The target is a GNAT family acetyltransferase, with this sequence: MDERHRVDGRQDGELTDVGQRSDAEQLSAILVDGRRAGLTAYRDRGEQRVFFHTETDDAFAGRGLAGELVRQALADVRASGKRIVPVCPYVASYLERHDGFAGITDPVTPDVLAWLEEQLT

The starting binder is a nanobody, numbered sequentially along its chain: EVQLVESGGGLVQPGGSLRLSCAASGFTFFYSPMSWVRQAPGKGLEWIGRIYNPEITAYNPSLKSLVTISRDNSKNTLYLQMNSLRAEDTATYYCARPVFFRRLIIYWGQGTTVTVSS

Predicted structure:
């Protein structure tokens, strides 16, 4: 067995237009020509939006899409009056390189991490 | 294309220690949270833990004192350190990569078998 797949859950709803958030899937996506080119997934904990996974399609690599996706997702957090918890390595790296969201970023604490794991199981 | 290859399993005596490895390819390892899961003979899957980066790891509370998950992003390698092993830790151990693209899909390898016996 060289590769194995398991579908662990079902996400409701459809992908939306470029740079739009999907409440049903609890993610933000970026589309290019109607195809999902990337996503960043989250779970909301009260006023905290906890980002835990960012993925981009290799077919769109090198176009800066992951950075733009994350920028738009974080801007949406700000517009919603929420705070960022960067469990996701890509979002954490983005925040190290860009200062614009420091005022609404919370640390990854053991309590948040334990809570997140319960949300993902 | 995505490949996860576990190694380092084998026979170990009770009280011993063992370090398992998982070689990853076909995706950007640095950005991917990774998990360890095990299955004892005749039992269901048991989640061990998930690592997001070298400093952020979540564990199954019942196993937290027995295991340490680490990663070396320069080598695309995931590790599981197990200590104070008991017969009940006999299982096949798998590394896994969850992906949220349109729905949750989990990639995992063929596993490596650990047998704890005198």
């Amino acid at each position: 067995m060289d590769e194995r797949h398991r579908v662990d859950g079902r996400q409701d709803g459809e992908l939306t237009d470029v740079g739009q958030r999907s409440d049903a899937e609890q993610l933000s996506a970026i589309l290019v020509d109607g195809r999902r080119a990337g996503l960043t997934a989250y779970r909301d904990r009260g006023e905290q939006r906890v980002f835990f996974h960012t993925e981009t399609d290799d077919a769109f690599a090198g176009r800066g899409l992951a950075g733009e996706l994350v920028r738009q997702a974080l801007a949406d957090v700000r517009a919603s009056g929420k705070r960022i918890v960067p469990v996701c390595p890509y979002v954490a790296s983005y925040l190290e390189r860009h200062d614009g969201f420091a005022g609404i970023t919370d640390p990854v604490t053991p309590d948040v991490l334990a809570w997140l794991e319960e949300q993902l199981t | 294309e995505v490949q996860l290859v576990e190694s380092g399993g084998g026979l170990v005596q009770p009280g011993g220690s063992l370090r398992l490895s998982c070689a990853a390819s076909g995706f950007t390892f640095f950005y991917s949270p990774m998990s360890w899961v095990r299955q004892a003979p005749g039992k269901g899957l048991e989640w061990i833990g998930r690592i997001y980066n070298p400093e952020i790891t979540a564990y199954n509370p019942s196993l937290k004192s027995l295991v340490t998950i680490s990663r070396d992003n320069s080598k695309n390698t995931l590790y599981l350190q197990m200590n104070s092993l008991r017969a009940e830790d006999t299982a096949t151990y798998y590394c896994a990569r969850p992906v949220f693209f349109r729905r949750l899909i989990i990639y995992w390898g063929q596993g490596t078998t650990v047998t704890v016996s005198s």

Every structure and every effect on binding described here comes from a computer prediction, and none has been measured.

We begin with Tyr52Arg in the binder's CDR2, taking the starting design as the reference. The tyrosine rests against the target's Val87 and Leu113. This edit is predicted to be severely damaging, and the mutant has no reliable placement on the target. A likely reason is that these two hydrophobic side chains suit an aromatic ring but cannot compensate for burying a charge.

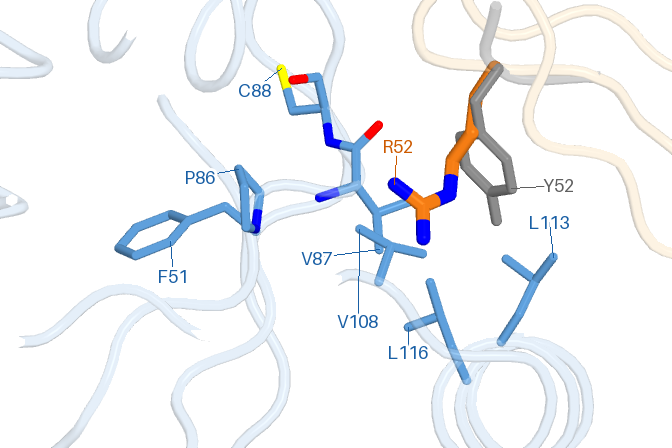
Tyr52Arg is overlaid on the reference pose near Val87 and Leu113, with the old side chain gray, the new one orange and target residues blue. Each close-up shows one of several predicted models, with close polar atoms joined by dashes; the text counts only contacts that most of the models share.

Further along CDR2, Ala58Met replaces a small residue that sits against the target's helix at Leu113 and Glu117. Predicted binding is far weaker. No dependable complex emerges, so we can only infer that a long methionine needs more room than this close approach allows.

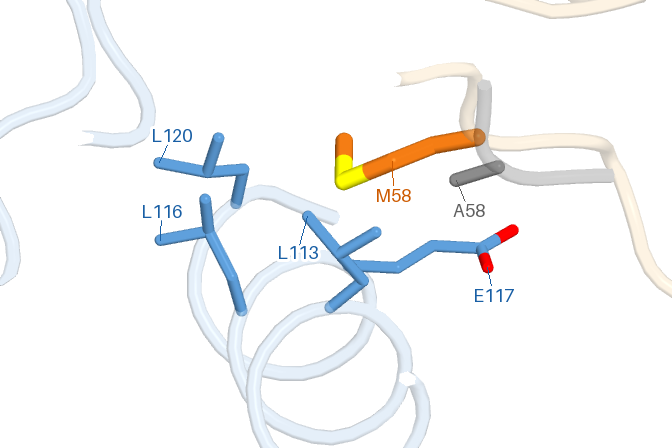
Ala58Met is shown beside the target's Leu113, Leu116, Glu117 and Leu120.

Pro98Leu takes us to CDR3, where the proline only grazes the target's His53. The mutant is predicted to bind much more weakly, and its position on the target is uncertain. So faint a contact hardly explains the loss. Proline restricts the backbone, however, and may hold the loop in a useful shape.

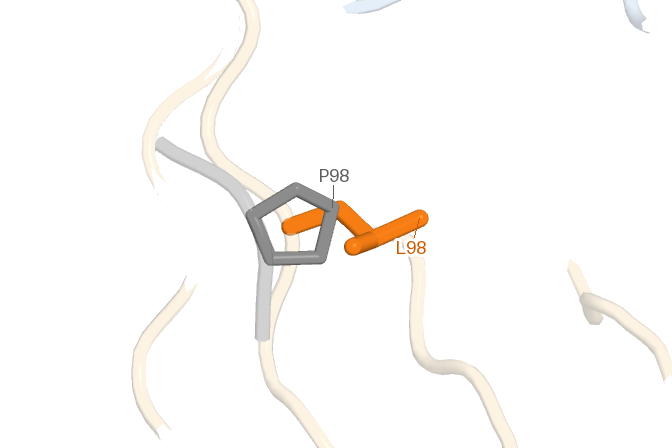
Pro98Leu is overlaid on the reference pose, with no target residue near enough to draw.

In CDR1, Tyr31Phe removes the hydroxyl from a ring that lies against the target's Tyr90. The edit is predicted to be tolerated, with binding about unchanged. Phenylalanine keeps the Tyr90 contact and also meets Pro89, which suggests that the hydroxyl contributes little. With no clear gain, the reference keeps its tyrosine.

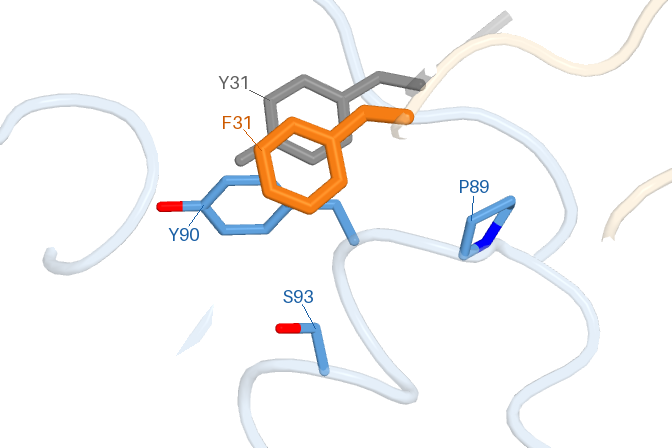
Tyr31Phe is shown with the target's Pro89, Tyr90 and Ser93.

Now consider a double mutant, Pro33Leu with Tyr52Leu. Pro33, in CDR1, brushes the target's Phe52 and His53, while the binder's Tyr52 leans on Val87 and Leu113. Together the edits are predicted to be very damaging, leaving no trustworthy bound arrangement. Losing the proline's rigidity or the tyrosine's broad ring could be responsible, and this mutant cannot separate the two.

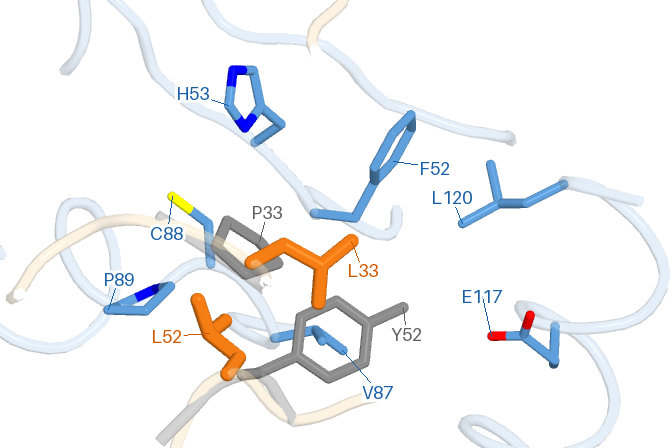
Pro33Leu and Tyr52Leu are overlaid on the reference pose near the target's Phe52, His53 and Val87.

Phe100Tyr adds a hydroxyl to a CDR3 ring that makes only glancing contact with the target's Leu39 and His53. Predicted binding is stronger. The binder shifts its pose, Tyr100 settles against the target's Phe52 and His53, and the neighbouring Phe101 gains a contact with the target's Ala37. The more polar ring tip may favor a snugger seat on these strands, although no hydrogen bond from the hydroxyl is evident. This mutant becomes the reference.

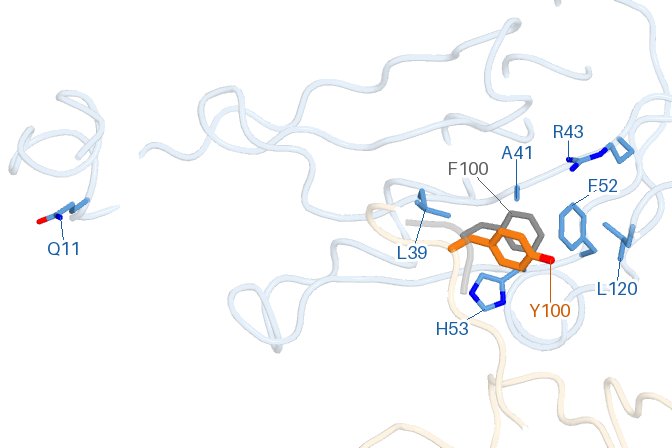
Phe100Tyr is shown among target residues including Leu39, Phe52 and His53.

Next door, Phe101Met changes a residue that now contacts the target's Ala37, Gly38, Glu55 and Asp57. The edit is predicted to be advantageous. Methionine keeps those partners, adds Arg36 and Thr56, and makes backbone hydrogen bonds to Arg36 and Glu55. The binder's Tyr100 also gains a backbone hydrogen bond to Glu55, while its Arg97 loses a salt bridge and its Val99 loses packing with that same glutamate. A flexible side chain probably lets the loop lie closer along the strands than a rigid ring does. We carry Met101 forward with Tyr100.

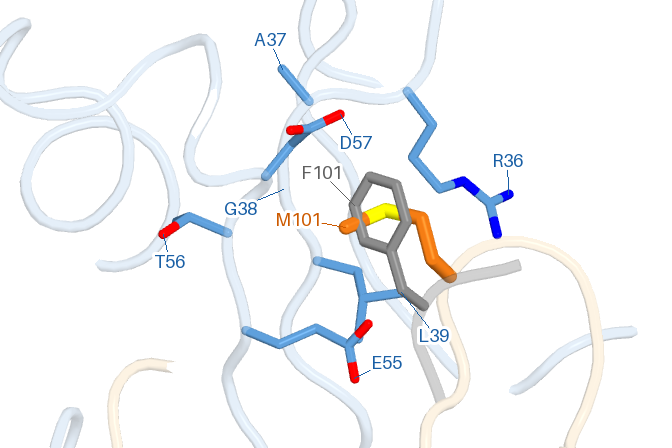
Phe101Met is shown with the target's Arg36 to Leu39 and Glu55 to Asp57.

Back in CDR1, Tyr31Gln puts an amide in place of the ring that meets the target's Tyr90. Predicted binding falls sharply. Glutamine still reaches Tyr90, so simply touching that residue seems insufficient. A flexible, polar side chain is probably a poor substitute for a flat aromatic face.

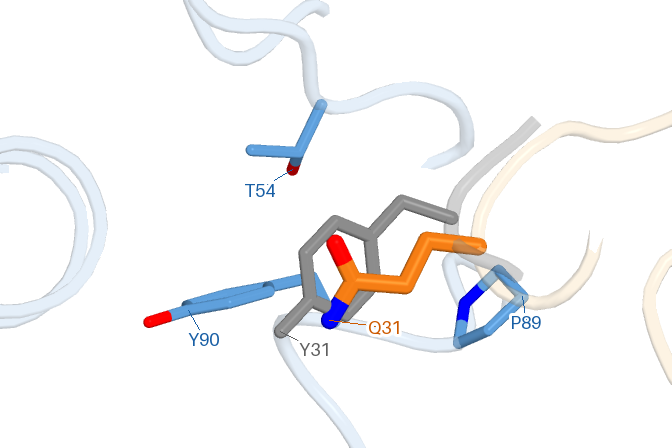
Tyr31Gln is shown near the target's Thr54, Pro89 and Tyr90.

Arg50Tyr alters a CDR2 arginine that lies against the target's Glu117 and forms a salt bridge with it. This is predicted to be highly damaging, and the binder cannot be placed with any certainty. Tyrosine has no positive charge to offer the glutamate, and its stiff ring may also fit badly where arginine can bend.

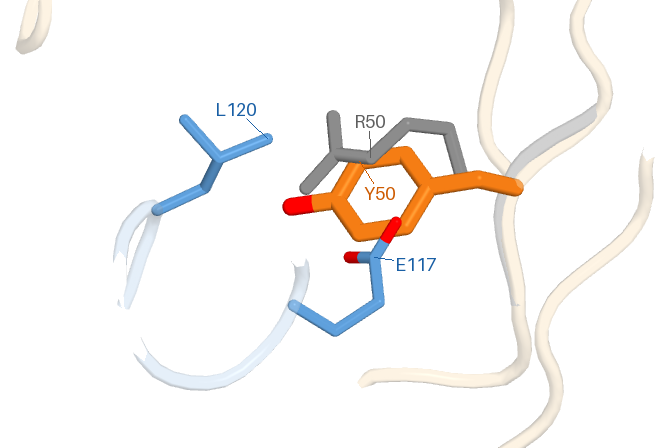
Arg50Tyr is overlaid on the reference pose beside the target's Glu117 and Leu120.

With Tyr31His, the ring facing the target's Tyr90 becomes smaller and more polar. The mutant has weaker predicted binding than the reference, though the Tyr90 contact survives. The loss is milder than with glutamine, whereas phenylalanine costs essentially nothing. That order suggests a preference for a fairly hydrophobic aromatic ring.

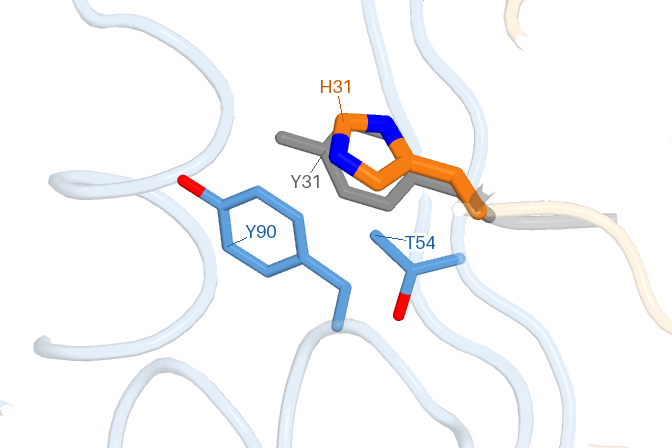
Tyr31His is shown with the target's Thr54 and Tyr90.

Tyr100Ile replaces a ring that, in the current reference, nestles among the target's Leu39, Phe52 and His53, with a backbone hydrogen bond to Glu55. The edit is predicted to be damaging. Isoleucine retains all of these except Phe52. Meanwhile the binder's Met101 picks up Leu39 but loses its backbone hydrogen bond to Arg36. The shorter, branched side chain apparently cannot span the same surface, and it may disturb its neighbour too.

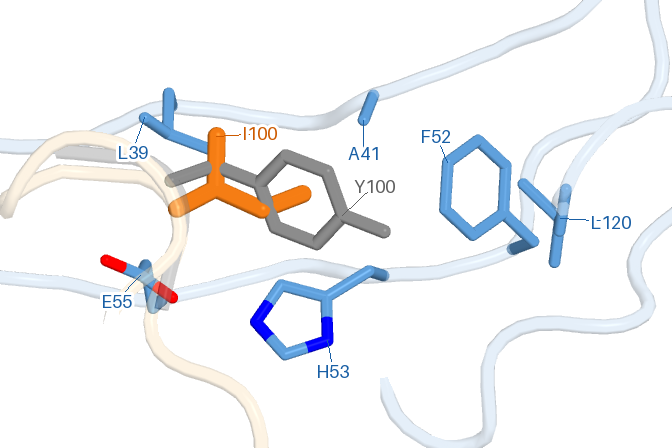
Tyr100Ile is shown near the target's Leu39, Phe52, His53 and Glu55.

The next mutant combines Tyr31Ile with Asn53Tyr. Tyr31 contacts the target's Tyr90, and Asn53, in CDR2, sits against the adjacent Pro89. Predicted binding is much weaker, with no credible pose to inspect. One edit removes a ring and the other adds one beside the same helix, so either could spoil the fit.

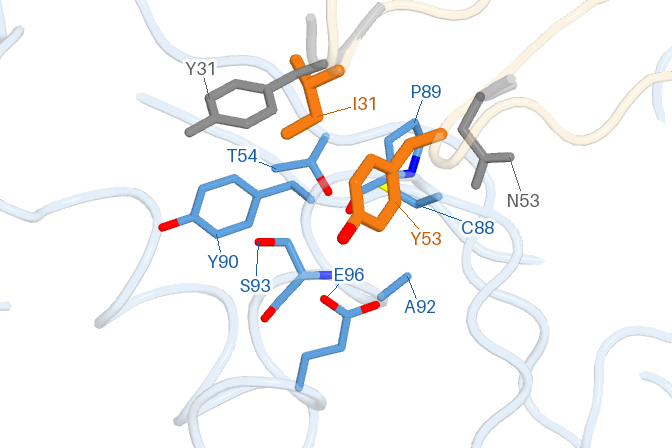
Tyr31Ile and Asn53Tyr are overlaid on the reference pose around the target's Pro89, Tyr90 and Ser93.

What about Asn53Tyr alone, changing only the asparagine that meets the target's Pro89? It is predicted to be severely damaging, and again the complex is poorly defined. The bulky ring probably crowds the start of the helix. This edit would suffice to explain the double mutant's loss, which leaves the effect of Ile31 unknown.

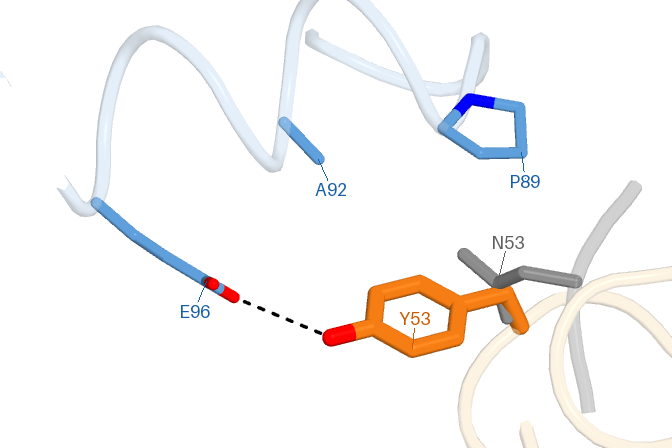
Asn53Tyr is shown with the target's Pro89, Ala92 and Glu96.

Phe30Met changes a CDR1 residue that only skims the target's Pro89. Here predicted binding grows stronger. Methionine's own contact is just as faint, but the binder's Tyr31 now rests on Pro89 as well as Tyr90. The benefit may therefore be indirect, with a more pliable neighbour allowing that ring to settle. Met30 joins the reference.

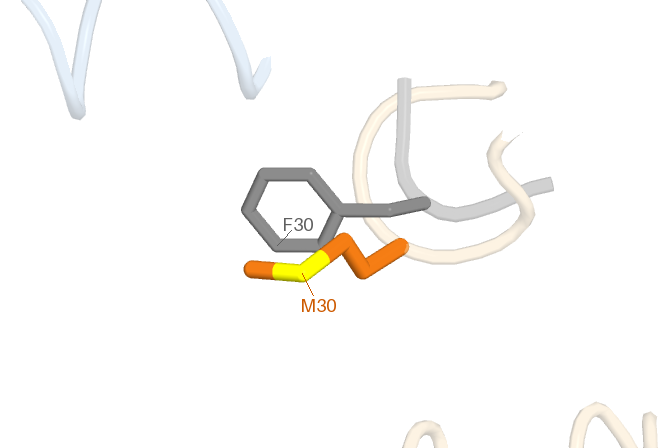
Phe30Met is shown with no target residue close enough to include.

Now we pair Tyr31Trp with Arg50Lys, enlarging the ring on the target's Pro89 and Tyr90 and shortening the positive side chain that bridges to Glu117. The combination is predicted to be very damaging. Tryptophan keeps both partners, but lysine makes no lasting contact. The pose shifts: the binder's framework residue Trp47 leaves Glu117, its Tyr52 moves from Val87 and Pro89 to the target's Phe52 and His53, and its Pro33 meets His53. Loss of the salt bridge is a plausible cause, though the larger ring could also displace the binder, and neither edit is tested alone.

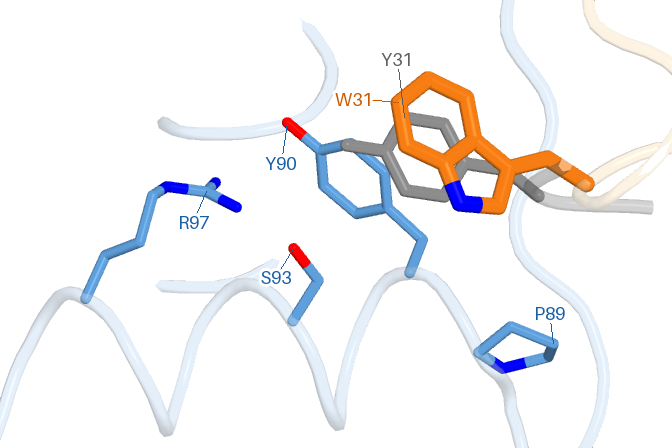
Tyr31Trp is shown with the target's Pro89, Tyr90, Ser93 and Arg97.

Another pair is Gly26Met with Arg103Gly. Gly26, in CDR1, scarcely reaches the target's Asp58, and Arg103, in CDR3, has no consistent partner on the target. This mutant is predicted to bind more strongly. Neither new residue makes a stable contact, so the contacts do not explain the gain, and we cannot assign it to either edit. Both pass into the reference.

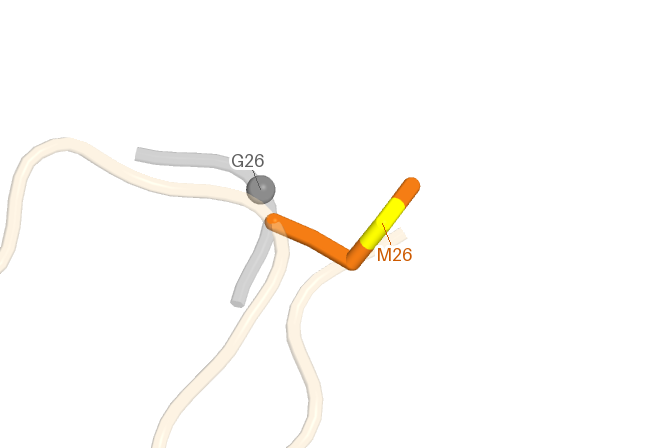
Gly26Met is shown with no target residue within drawing range.

Ala58Val adds a branch to the CDR2 alanine, which at this point rests on the target's Glu117. The edit is predicted to be tolerated, with no appreciable change. Valine reaches Leu113 as well as Glu117, but the binder's Arg50 loses its packing against Glu117, and Tyr52 loses a hydrogen bond to it. These gains and losses may cancel. There seems to be room for valine but, judging from the earlier mutant, not for methionine. Alanine stays.

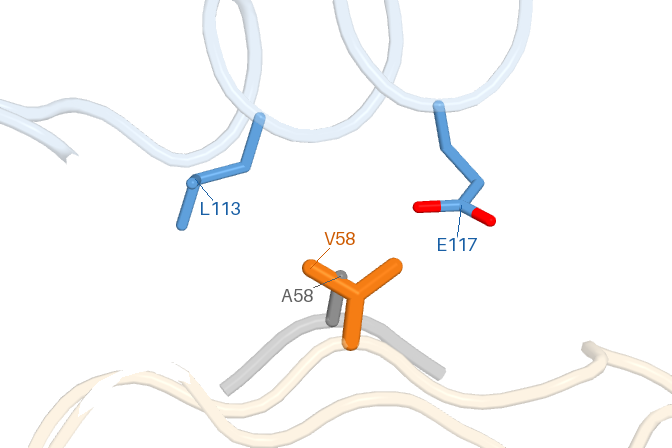
Ala58Val is shown beside the target's Leu113 and Glu117.

Thr28His and Tyr31Ile come together in CDR1. Thr28 has no regular target contact, whereas Tyr31 covers Pro89 and Tyr90. Predicted binding is far weaker. His28 just grazes the target's Asp58, and Ile31 holds Tyr90 but gives up Pro89. Elsewhere, the binder's Tyr52 trades Pro89 for Leu116, and Met101 gains Leu39. A cost for losing the ring would agree with the other edits at position 31, but the histidine may contribute as well.

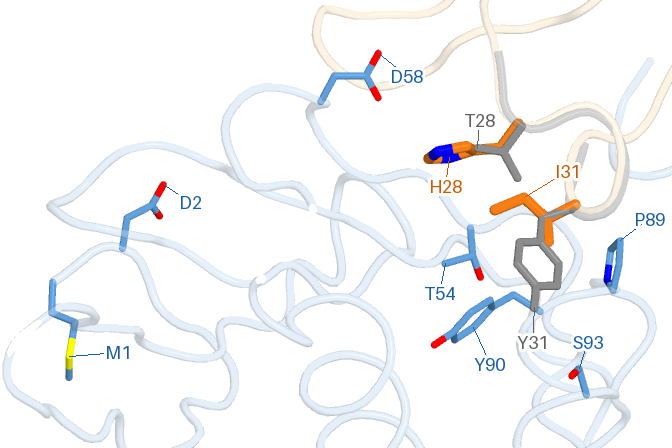
Thr28His and Tyr31Ile are shown with target residues including Asp58, Pro89 and Tyr90.

Val99Asn introduces a polar side chain in CDR3, where valine lightly touches the target's Glu55. The edit is predicted to be damaging. Asparagine forms a hydrogen bond to Glu55, and the binder's Arg97 regains its salt bridge there. Met101, however, loses its backbone hydrogen bond to Glu55 and its contact with Thr56, while gaining Leu39. The new polar interactions seem to be worth less than the loop arrangement they displace, and the reference keeps valine.

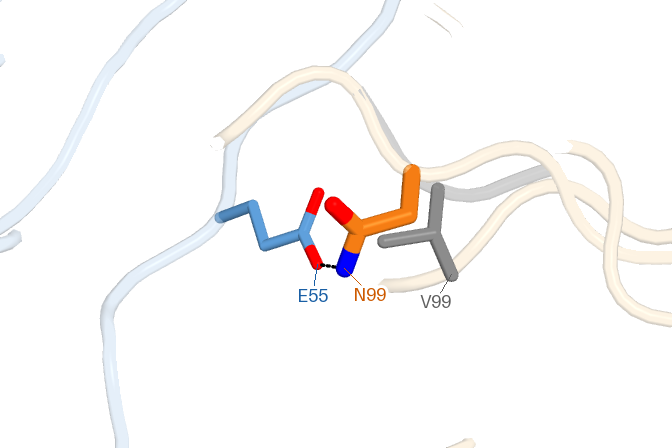
Val99Asn is shown next to the target's Glu55.

The best design of the series thus carries Gly26Met, Phe30Met, Phe100Tyr, Phe101Met and Arg103Gly. Its predicted binding is far stronger than that of the starting design, and its interface is modelled with confidence.

Here is its sequence: EVQLVESGGGLVQPGGSLRLSCAASMFTFMYSPMSWVRQAPGKGLEWIGRIYNPEITAYNPSLKSLVTISRDNSKNTLYLQMNSLRAEDTATYYCARPVYMRGLIIYWGQGTTVTVSS

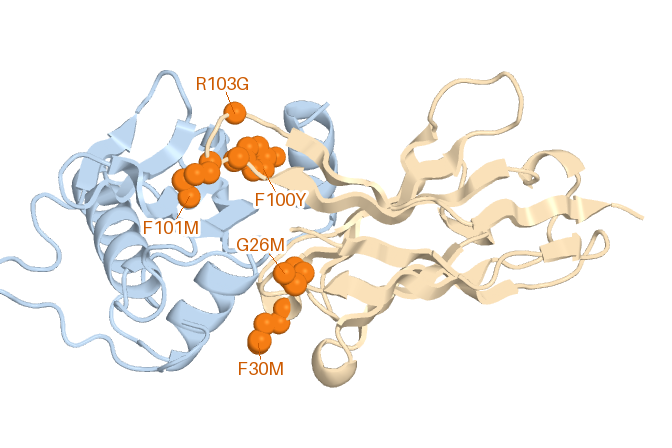
The whole final complex has the target in pale blue, the binder in pale orange and the side chains that differ from the start as orange spheres.

So what does this target want from a binder? Along its strands, the predictions favor tyrosine at binder position 100, spanning the target's Leu39, Phe52 and His53, and a flexible methionine at 101, both with backbone hydrogen bonds to Glu55. Against the target's Pro89 and Tyr90, they favor tyrosine or phenylalanine at position 31. Around the helix bearing Leu113 and Glu117, they favor arginine at 50 for the salt bridge, tyrosine at 52, and a small residue such as alanine or valine at 58. The binder's Trp47, on Glu117, and Ile56, on Val108 and Leu113, complete that surface, although neither is varied here. At the margins, the predictions prefer Met30, and Met26 with Gly103 as a pair.

They argue against large side chains at binder positions 53 and 58, glutamine or histidine at 31, a charge at 52, and giving up Arg50, Pro98 or the ring at 100. They also disfavor asparagine at 99, where an extra hydrogen bond to Glu55 appears to come at the expense of the close fit of CDR3 along the target's strands.